Side-chain replacements in a nanobody against Mini-ribonuclease 3

Target, Mini-ribonuclease 3 from Bacillota: MRTYSPITLAFVGDAVYELLVRQYIAQHMNAPANKLHLKAVERVCCTFQSQAFARIEPVLTQEEADVFRRGRNSSTQRVPKHAKPVEYRRATGVEALFGYLYLKGDNQRIEELFARMMEDEGKTDSDSAQEKDNAQSHE

Starting nanobody: QLQLVESGGGLVQAGGSMRLSCAASNNINYLLVGWHRQAPGKQRELVAKIYIDHINDADSVKGRFTISRDNTKNTVYLQMNSLKVEDTAVYYCAALRVLTGQLYWGQGTQVTVSS

In silico complex, binder last:
Amino acid sequence: MRTYSPITLAFVGDAVYELLVRQYIAQHMNAPANKLHLKAVERVCCTFQSQAFARIEPVLTQEEADVFRRGRNSSTQRVPKHAKPVEYRRATGVEALFGYLYLKGDNQRIEELFARMMEDEGKTDSDSAQEKDNAQSHE
Amino acid sequence: QLQLVESGGGLVQAGGSMRLSCAASNNINYLLVGWHRQAPGKQRELVAKIYIDHINDADSVKGRFTISRDNTKNTVYLQMNSLKVEDTAVYYCAALRVLTGQLYWGQGTQVTVSS
């Protein structure tokens, strides 16, 4: 059995999560590159990942929750100065989880969890207004 | 492994409405699901798609067709209103795993709009 450090898992998972965010955005809009990048930044930032984790936490298996905790706990040494420590640690935990699932080949689970993270049940009014404005701007 | 079965097609008068269903053998709530159609002598075209919380429809059906899903039944719908003779086609349900590019198709259901 291969065992990866939580830091290695988060390193891989950062790329997996960003790919999913970029594909998600590309499916919904045809826009100039700078607008695509702005939408991507919104969803890959530590604040969004930390908040979106609440949507998946109740459905994690024990194994998945353990991986998240190890990733969260591994990031206490060097938090970037522009990031809130709690949000950065939770984001690292999310990335470790996605890296773990990717390296074990569980692509379906990755997509299930990602879909739950993107569903905005608590922020629907605000995000819906933004997306309606974006859809109108495609014209 | 994933199986998609379309239903609800048939004959309808121009100006009428019809609802298509795409029943999936497994949960598809995390997949990109689309309705496509192929009219006689034409290329298959995307009509509407849904991915997570986003919906798009094609210009050719803009405002007339609405895609939706029922998460409890593993089913995606296409509500077609104000039907025109040019909407006559075989309608296909498709599901895409966005991470891998794996694509699944249903067998299709015929929609015929008579004047």

The site is largely helical. The binder's CDR2 faces target Tyr24, Gln27, His28 and the nonpolar Phe114, Ala115 and Met118. CDR3 meets target Leu20, Gln23, Asn107, Ile110 and Glu111, while CDR1 reaches target Gln27, Gln108, Glu111 and Glu112. Numbering is sequential along each chain, with no antibody scheme.

Every structure and every verdict on binding here comes from computation, and none from measurement. All replacements are in the binder, and each trial is built on and compared with the working design, the best one so far.

1. Problem: Suppose Ile52Tyr is introduced. What happens to binding? Solution: Predicted binding decreases. Binder Ile52 rests against target Tyr24, Phe114, Ala115, Met118 and Glu119, a mostly hydrophobic patch that suits an aliphatic side chain. The variant cannot be placed reliably, but a larger ring with a polar tip may fit this patch poorly. Ile52 stays.

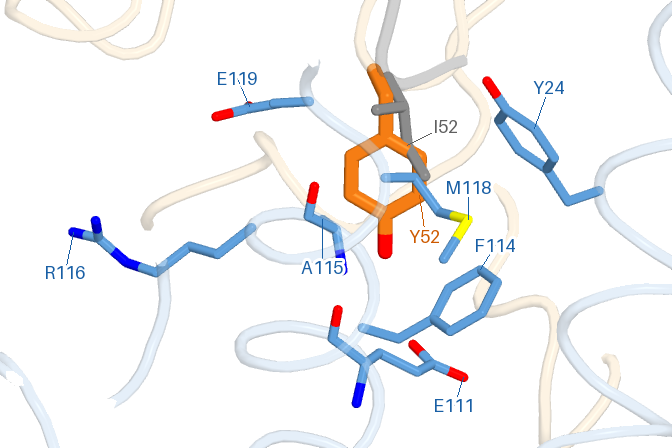
Ile52Tyr is laid onto the earlier design's pose, with the old side chain gray, the new one orange, and target residues including Tyr24, Phe114 and Met118 blue. Dashes in these pictures mark polar contacts in a single prediction; the description keeps to bonds found in a majority of the models.

2. Problem: Can Leu32Gln, Asp53Thr and Val98Asn be regarded as beneficial for engaging the target? Solution: No, they are predicted to be detrimental, and are dropped. Binder Leu32 lies against target Gln27, Asp53 hydrogen-bonds to target Tyr24, and the Val98 backbone bonds to target Gln23. Making two nonpolar residues polar may cost packing, but the variant's position is uncertain and no replacement is isolated.

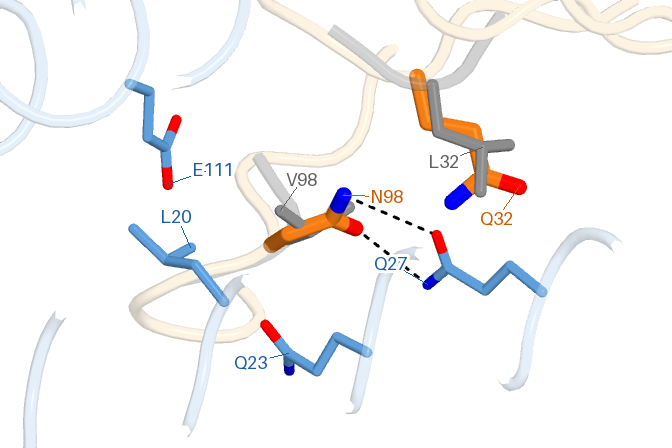
Val98Asn and Leu32Gln are shown with target Leu20, Gln23, Gln27 and Glu111.

3. Problem: How would you characterise the effect of Arg97Leu with Leu99Tyr? Solution: Unfavourable: modelled binding suffers. Binder Arg97 only grazes target Gln108 and Glu111, whereas Leu99 nestles among target Leu20, Asn107, Ile110 and Glu111, with a backbone hydrogen bond to the last. Tyrosine could be too bulky there, though no dependable complex emerges and either replacement may contribute. Neither is kept.

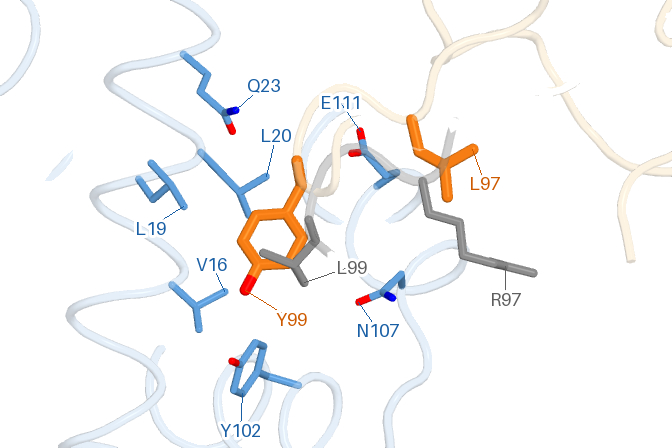
Leu99Tyr and Arg97Leu appear with target Leu20, Asn107 and Glu111.

4. Problem: What does Tyr30Thr do to binding? Solution: It is predicted to impair binding. In CDR1, binder Tyr30 lies across target Gln108, Glu111 and Glu112 and hydrogen-bonds to that glutamine. The new contacts are uncertain, but threonine is probably too short to cover the surface that the ring covers. The working design keeps Tyr30.

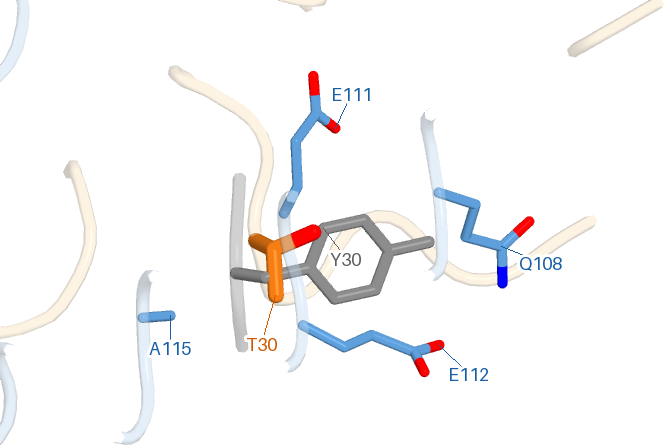
Tyr30Thr is shown with target Gln108, Glu111, Glu112 and Ala115.

5. Problem: What happens to binding when Tyr30Asn, Lys49Ala and Val98Tyr are introduced? Solution: Computed binding decreases, so the set is discarded. It removes the ring lying on target Gln108, Glu111 and Glu112, deletes the amine that bonds to the side chain and backbone of target Gln27, and adds bulk where the binder backbone meets target Gln23. Any of these could matter, and there is no trustworthy structure to distinguish them.

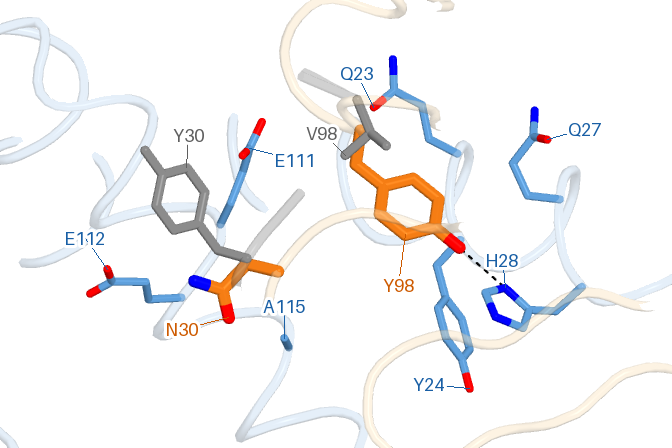
Val98Tyr and Tyr30Asn appear with target Gln23, Gln27, Glu111 and Glu112.

6. Problem: Are His54Asn and Leu99Tyr beneficial for engaging the target? Solution: No, the pair is detrimental in the prediction and is not kept. Binder His54 hydrogen-bonds to target Tyr24 and leans on both that ring and target His28. Asparagine can hydrogen-bond but offers less surface. The variant's placement is unresolved, and although suspicion falls on Leu99Tyr again, it is not tested alone.

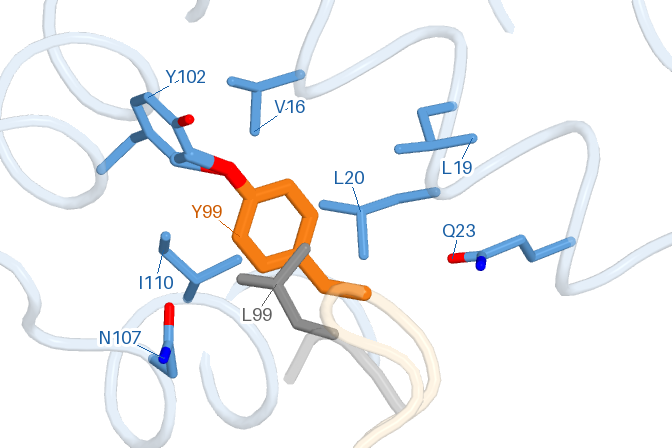
Leu99Tyr is shown with target Leu19, Leu20, Asn107 and Ile110.

7. Problem: What is the effect of Leu31Tyr, Leu32Ile and Arg97Tyr together? Solution: Unfavourable: binding is expected to suffer. Binder Leu31 and Arg97 both skim target Glu111, and Leu32 contacts target Gln27. Two new rings and a differently branched side chain might crowd the interface or reshape the loops, but no reliable arrangement is found to support this. The working design is unchanged.

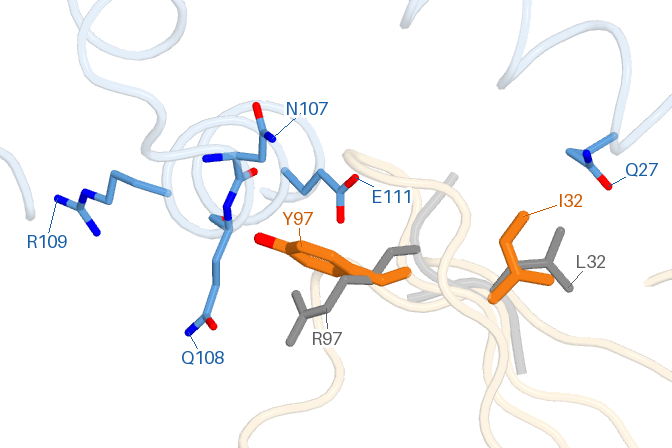
Leu32Ile and Arg97Tyr are overlaid on the earlier pose with target Gln27, Gln108 and Glu111.

8. Problem: What does Leu99Asn do to binding? Solution: It impairs predicted binding, so Leu99 stays. Asparagine is close to leucine in size but brings a polar amide to a position facing target Leu20 and Ile110. The variant has no well-defined position. Since the backbone bond to target Glu111 does not in principle need leucine, lost hydrophobic contact is the likelier cause.

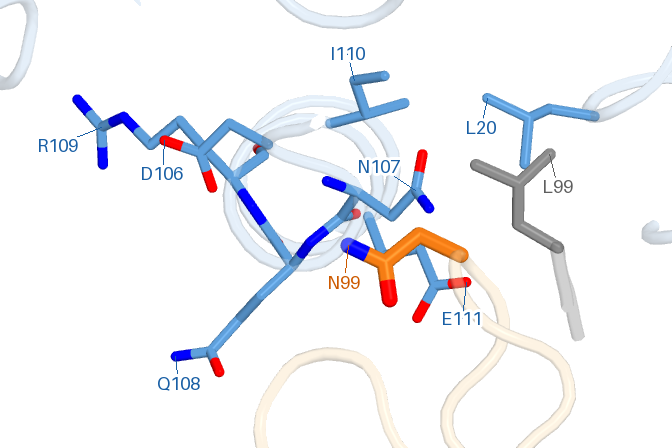
Leu99Asn is overlaid on the earlier pose with target Leu20, Asn107, Ile110 and Glu111.

9. Problem: Suppose Tyr51Lys is introduced. What happens to binding? Solution: Modelled binding decreases. Binder Tyr51, in CDR2, presses against target Tyr24 and Gln27. A flexible, charged lysine is plausibly a poor substitute for a flat ring beside aromatic and amide groups, although its own contacts cannot be established. Tyr51 is retained.

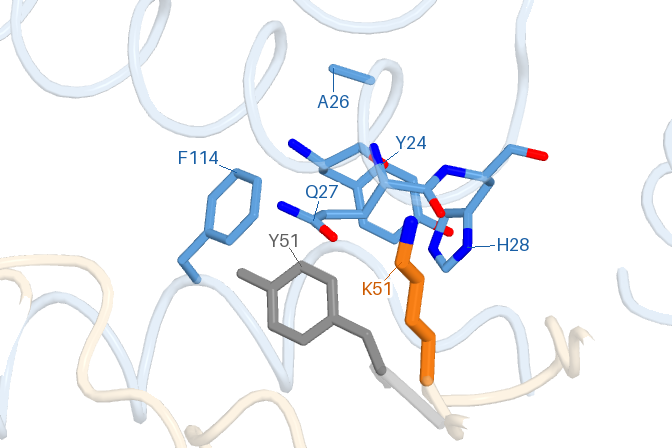
Tyr51Lys is overlaid on the earlier pose with target Tyr24, Gln27 and His28.

10. Problem: Can Asp53Thr, His54Gly and Thr100Ile be regarded as beneficial? Solution: No, they are computed to be detrimental, and none is kept. Binder Asp53 and His54 both hydrogen-bond to target Tyr24, while Thr100 touches target Asn107. Glycine removes the histidine ring and may loosen CDR2, but with three replacements and no credible complex, the cause remains open.

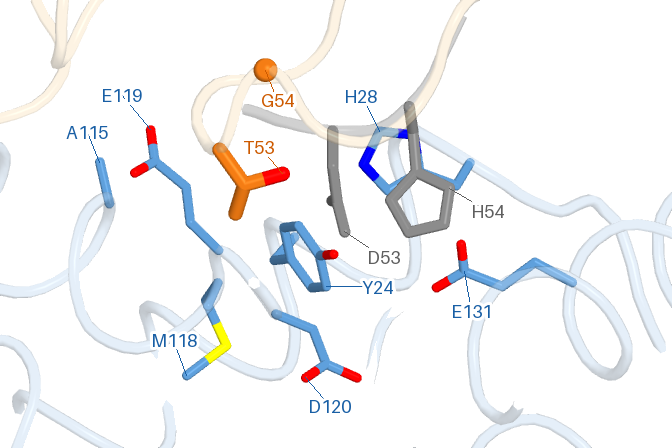
Asp53Thr and His54Gly are overlaid on the earlier pose with target Tyr24, His28 and Glu119.

11. Problem: How would you characterise Tyr30Phe, Lys49Leu and Ile52Val together? Solution: Unfavourable: predicted binding suffers, and the working design stands. The binder loses a hydroxyl from the ring beside target Gln108, the amine that bonds to target Gln27, and a carbon from the side chain against target Phe114 and Met118. These losses may add up, though the variant cannot be positioned well enough to tell.

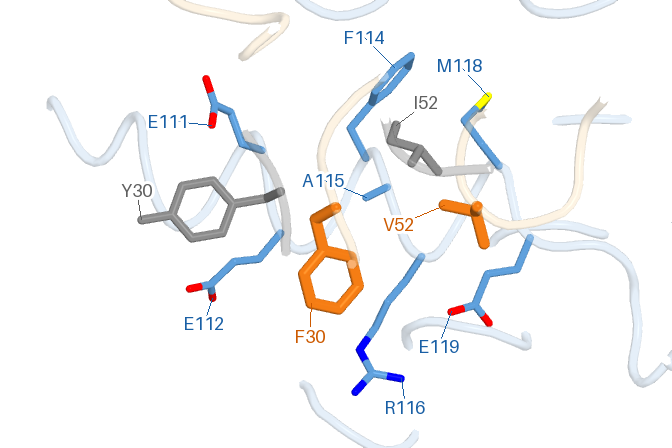
Ile52Val and Tyr30Phe appear with target Glu111, Glu112, Phe114 and Met118.

12. Problem: What does Arg97Ser do to binding? Solution: It enhances predicted binding and enters the working design. The long arginine only brushes target Gln108 and Glu111, whereas serine hydrogen-bonds to that glutamate. A small donor seems to fit this part of CDR3 better than a large one, even one of complementary charge. The gain comes despite binder Lys49 losing both hydrogen bonds to target Gln27.

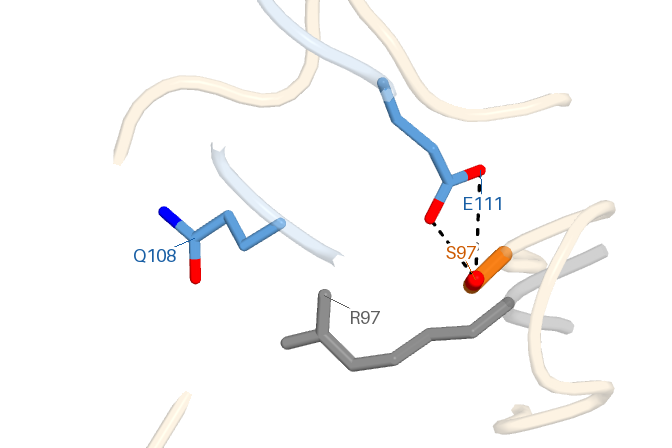
Arg97Ser is shown with target Gln108 and Glu111.

13. Problem: What happens to binding when Asn29Ser, Asp53Met and His54Glu are introduced? Solution: Computed binding increases, and all three are carried forward. Binder position 53 trades its hydrogen bond to target Tyr24 for packing against target Glu119, a contact that binder Ile52 gives up. Binder Glu54 still rests on target Tyr24, here without histidine's hydrogen bond or its contact with target His28. Binder position 29 stays marginal beside target Ala115, and Lys49 regains a bond to target Gln27. Removing a negative charge near target Glu119 may help, but no replacement can be credited alone.

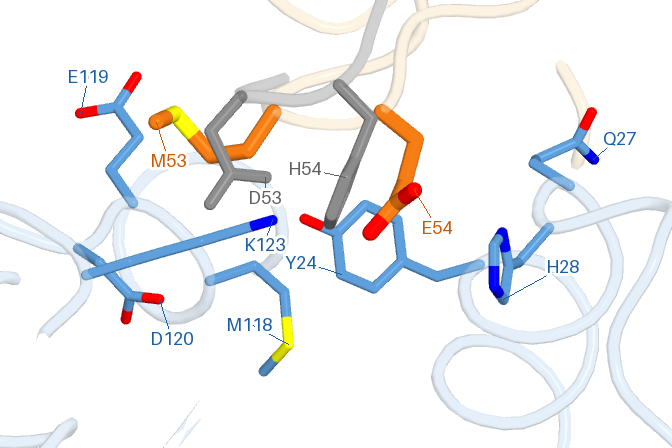
Asp53Met and His54Glu appear with target Tyr24, His28 and Glu119.

14. Problem: Are Asn56Thr and Gly101Gln beneficial for engaging the target? Solution: Yes, they are predicted to be beneficial, and both join the working design. Binder Asn56 hydrogen-bonds to the backbone of target Gln27, while threonine only skims target Gln27 and His28. Binder Gln101 just reaches target Gln23, where glycine has no lasting contact. These contacts do not explain the gain.

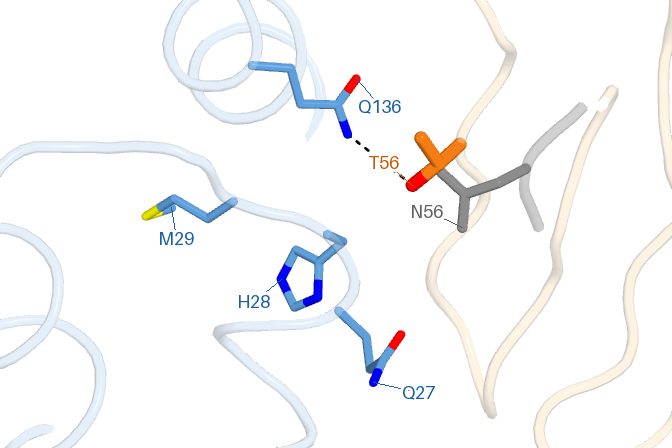
Asn56Thr is shown with target Gln27, His28 and Met29.

15. Problem: What is the effect of Lys49Ile with Leu99Thr? Solution: Strongly unfavourable: modelled binding suffers greatly, and neither is kept. Binder Lys49 has both bonds to target Gln27 in the working design. Isoleucine makes neither, and binder Leu32 also loses its contact there. Binder Thr99 stays against target Asn107 and Glu111, keeps the backbone bond and adds another hydrogen bond to the glutamate, but no longer packs against target Leu20 and Ile110. The binder's Met53 backbone gains a bond to target Tyr24. The new bonds apparently cannot offset the combined losses.

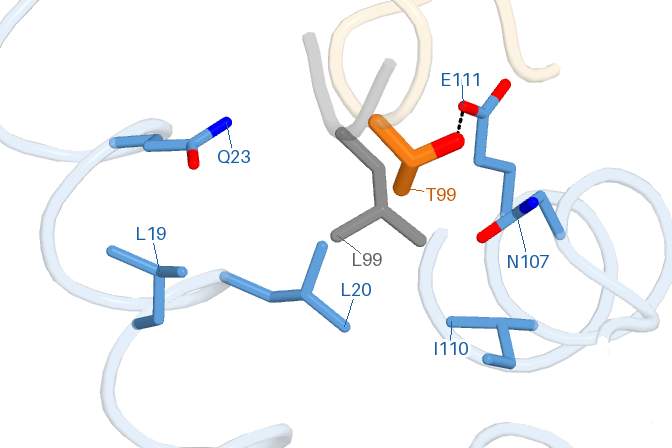
Leu99Thr is shown with target Leu20, Asn107, Ile110 and Glu111.

16. Problem: What do Tyr51Met and Leu99His do to binding? Solution: They are expected to impair it severely, and are discarded. Methionine removes the ring beside target Tyr24 and Gln27, while histidine brings a polar ring toward target Leu20 and Ile110. No dependable complex results. The outcome agrees with trials 8 and 9, though each replacement's share is unknown.

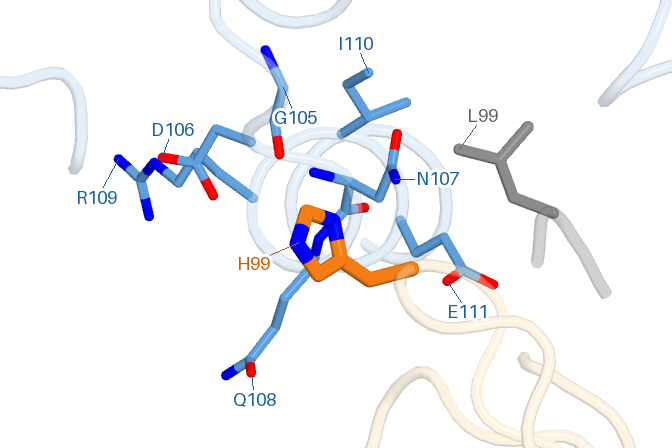
Leu99His is overlaid on the earlier pose with target Asn107, Ile110 and Glu111.

17. Problem: Suppose Tyr30Asn, Leu32Thr and Lys49Gln are introduced. What happens to binding? Solution: Predicted binding decreases sharply, so none is kept. Binder Tyr30, now without its hydrogen bond, still covers target Gln108, Glu111 and Glu112, while Leu32 and Lys49 both engage target Gln27. Shorter polar side chains may fail to reach these partners, but the variant's placement is too uncertain to confirm it.

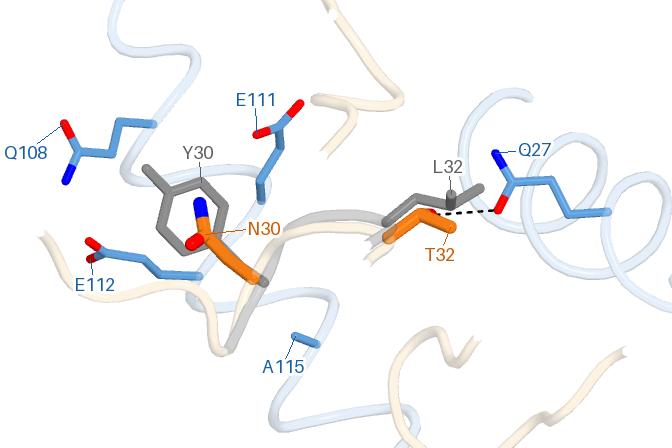
Tyr30Asn and Leu32Thr appear with target Gln27, Gln108, Glu111 and Glu112.

18. Problem: Can Ile52Phe be regarded as beneficial? Solution: No, it is computed to be highly detrimental, and Ile52 stays. The isoleucine sits against target Tyr24, Phe114, Ala115 and Met118, whereas the variant finds no convincing position. Phenylalanine lacks the hydroxyl introduced in trial 1, so the shared difficulty is probably the ring's size or shape.

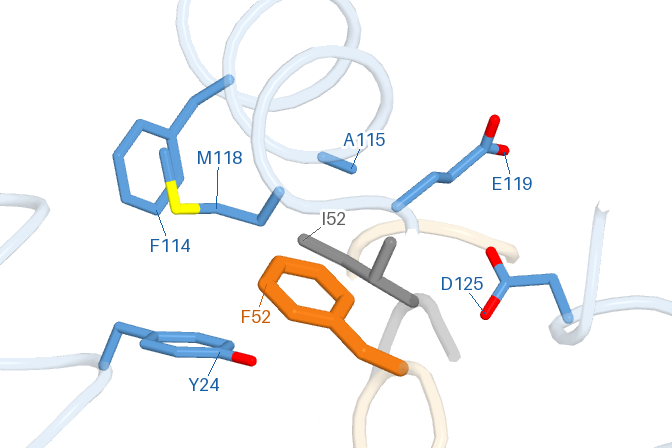
Ile52Phe is shown with target Tyr24, Phe114, Ala115 and Met118.

The best design overall comes from trial 14. It carries Asn29Ser, Asp53Met, His54Glu, Asn56Thr, Arg97Ser and Gly101Gln, has a confidently modelled interface, and is predicted to bind far better than the start.

Final nanobody: QLQLVESGGGLVQAGGSMRLSCAASNNISYLLVGWHRQAPGKQRELVAKIYIMEITDADSVKGRFTISRDNTKNTVYLQMNSLKVEDTAVYYCAALSVLTQQLYWGQGTQVTVSS

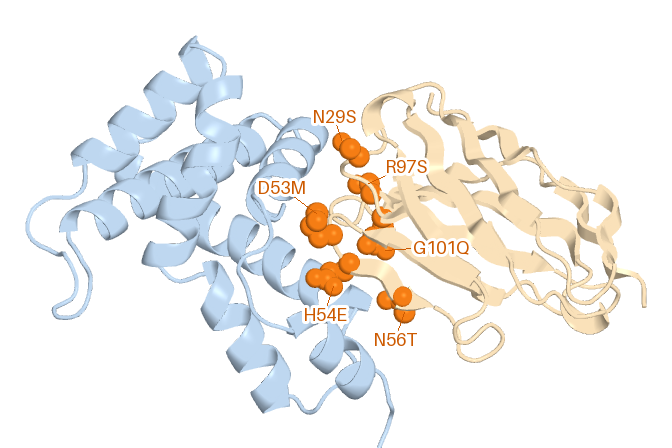
The whole final complex shows the target in pale blue and the binder in pale orange, with side chains that differ from the start as orange spheres.

Against this target, the predictions favour aliphatic side chains at two hydrophobic patches: binder Ile52 against target Tyr24, Phe114, Ala115 and Met118, and binder Leu99 against target Leu20 and Ile110. They also favour tyrosine at binder position 30, across target Gln108, Glu111 and Glu112, and at position 51, beside target Tyr24 and Gln27.

Around these, the favoured design has a small hydrogen-bond donor at binder position 97 for target Glu111, which the backbones of binder Val98 and Leu99 also engage. It keeps binder Lys49 and Leu32 at target Gln27, sets Met53 against target Glu119, and has Glu54 bonding to target Tyr24 and touching target His28, although these four positions are varied only in combinations. The predictions argue against aromatic rings at binder position 52, polar or bulky residues at 99, and giving up the rings at 30 and 51.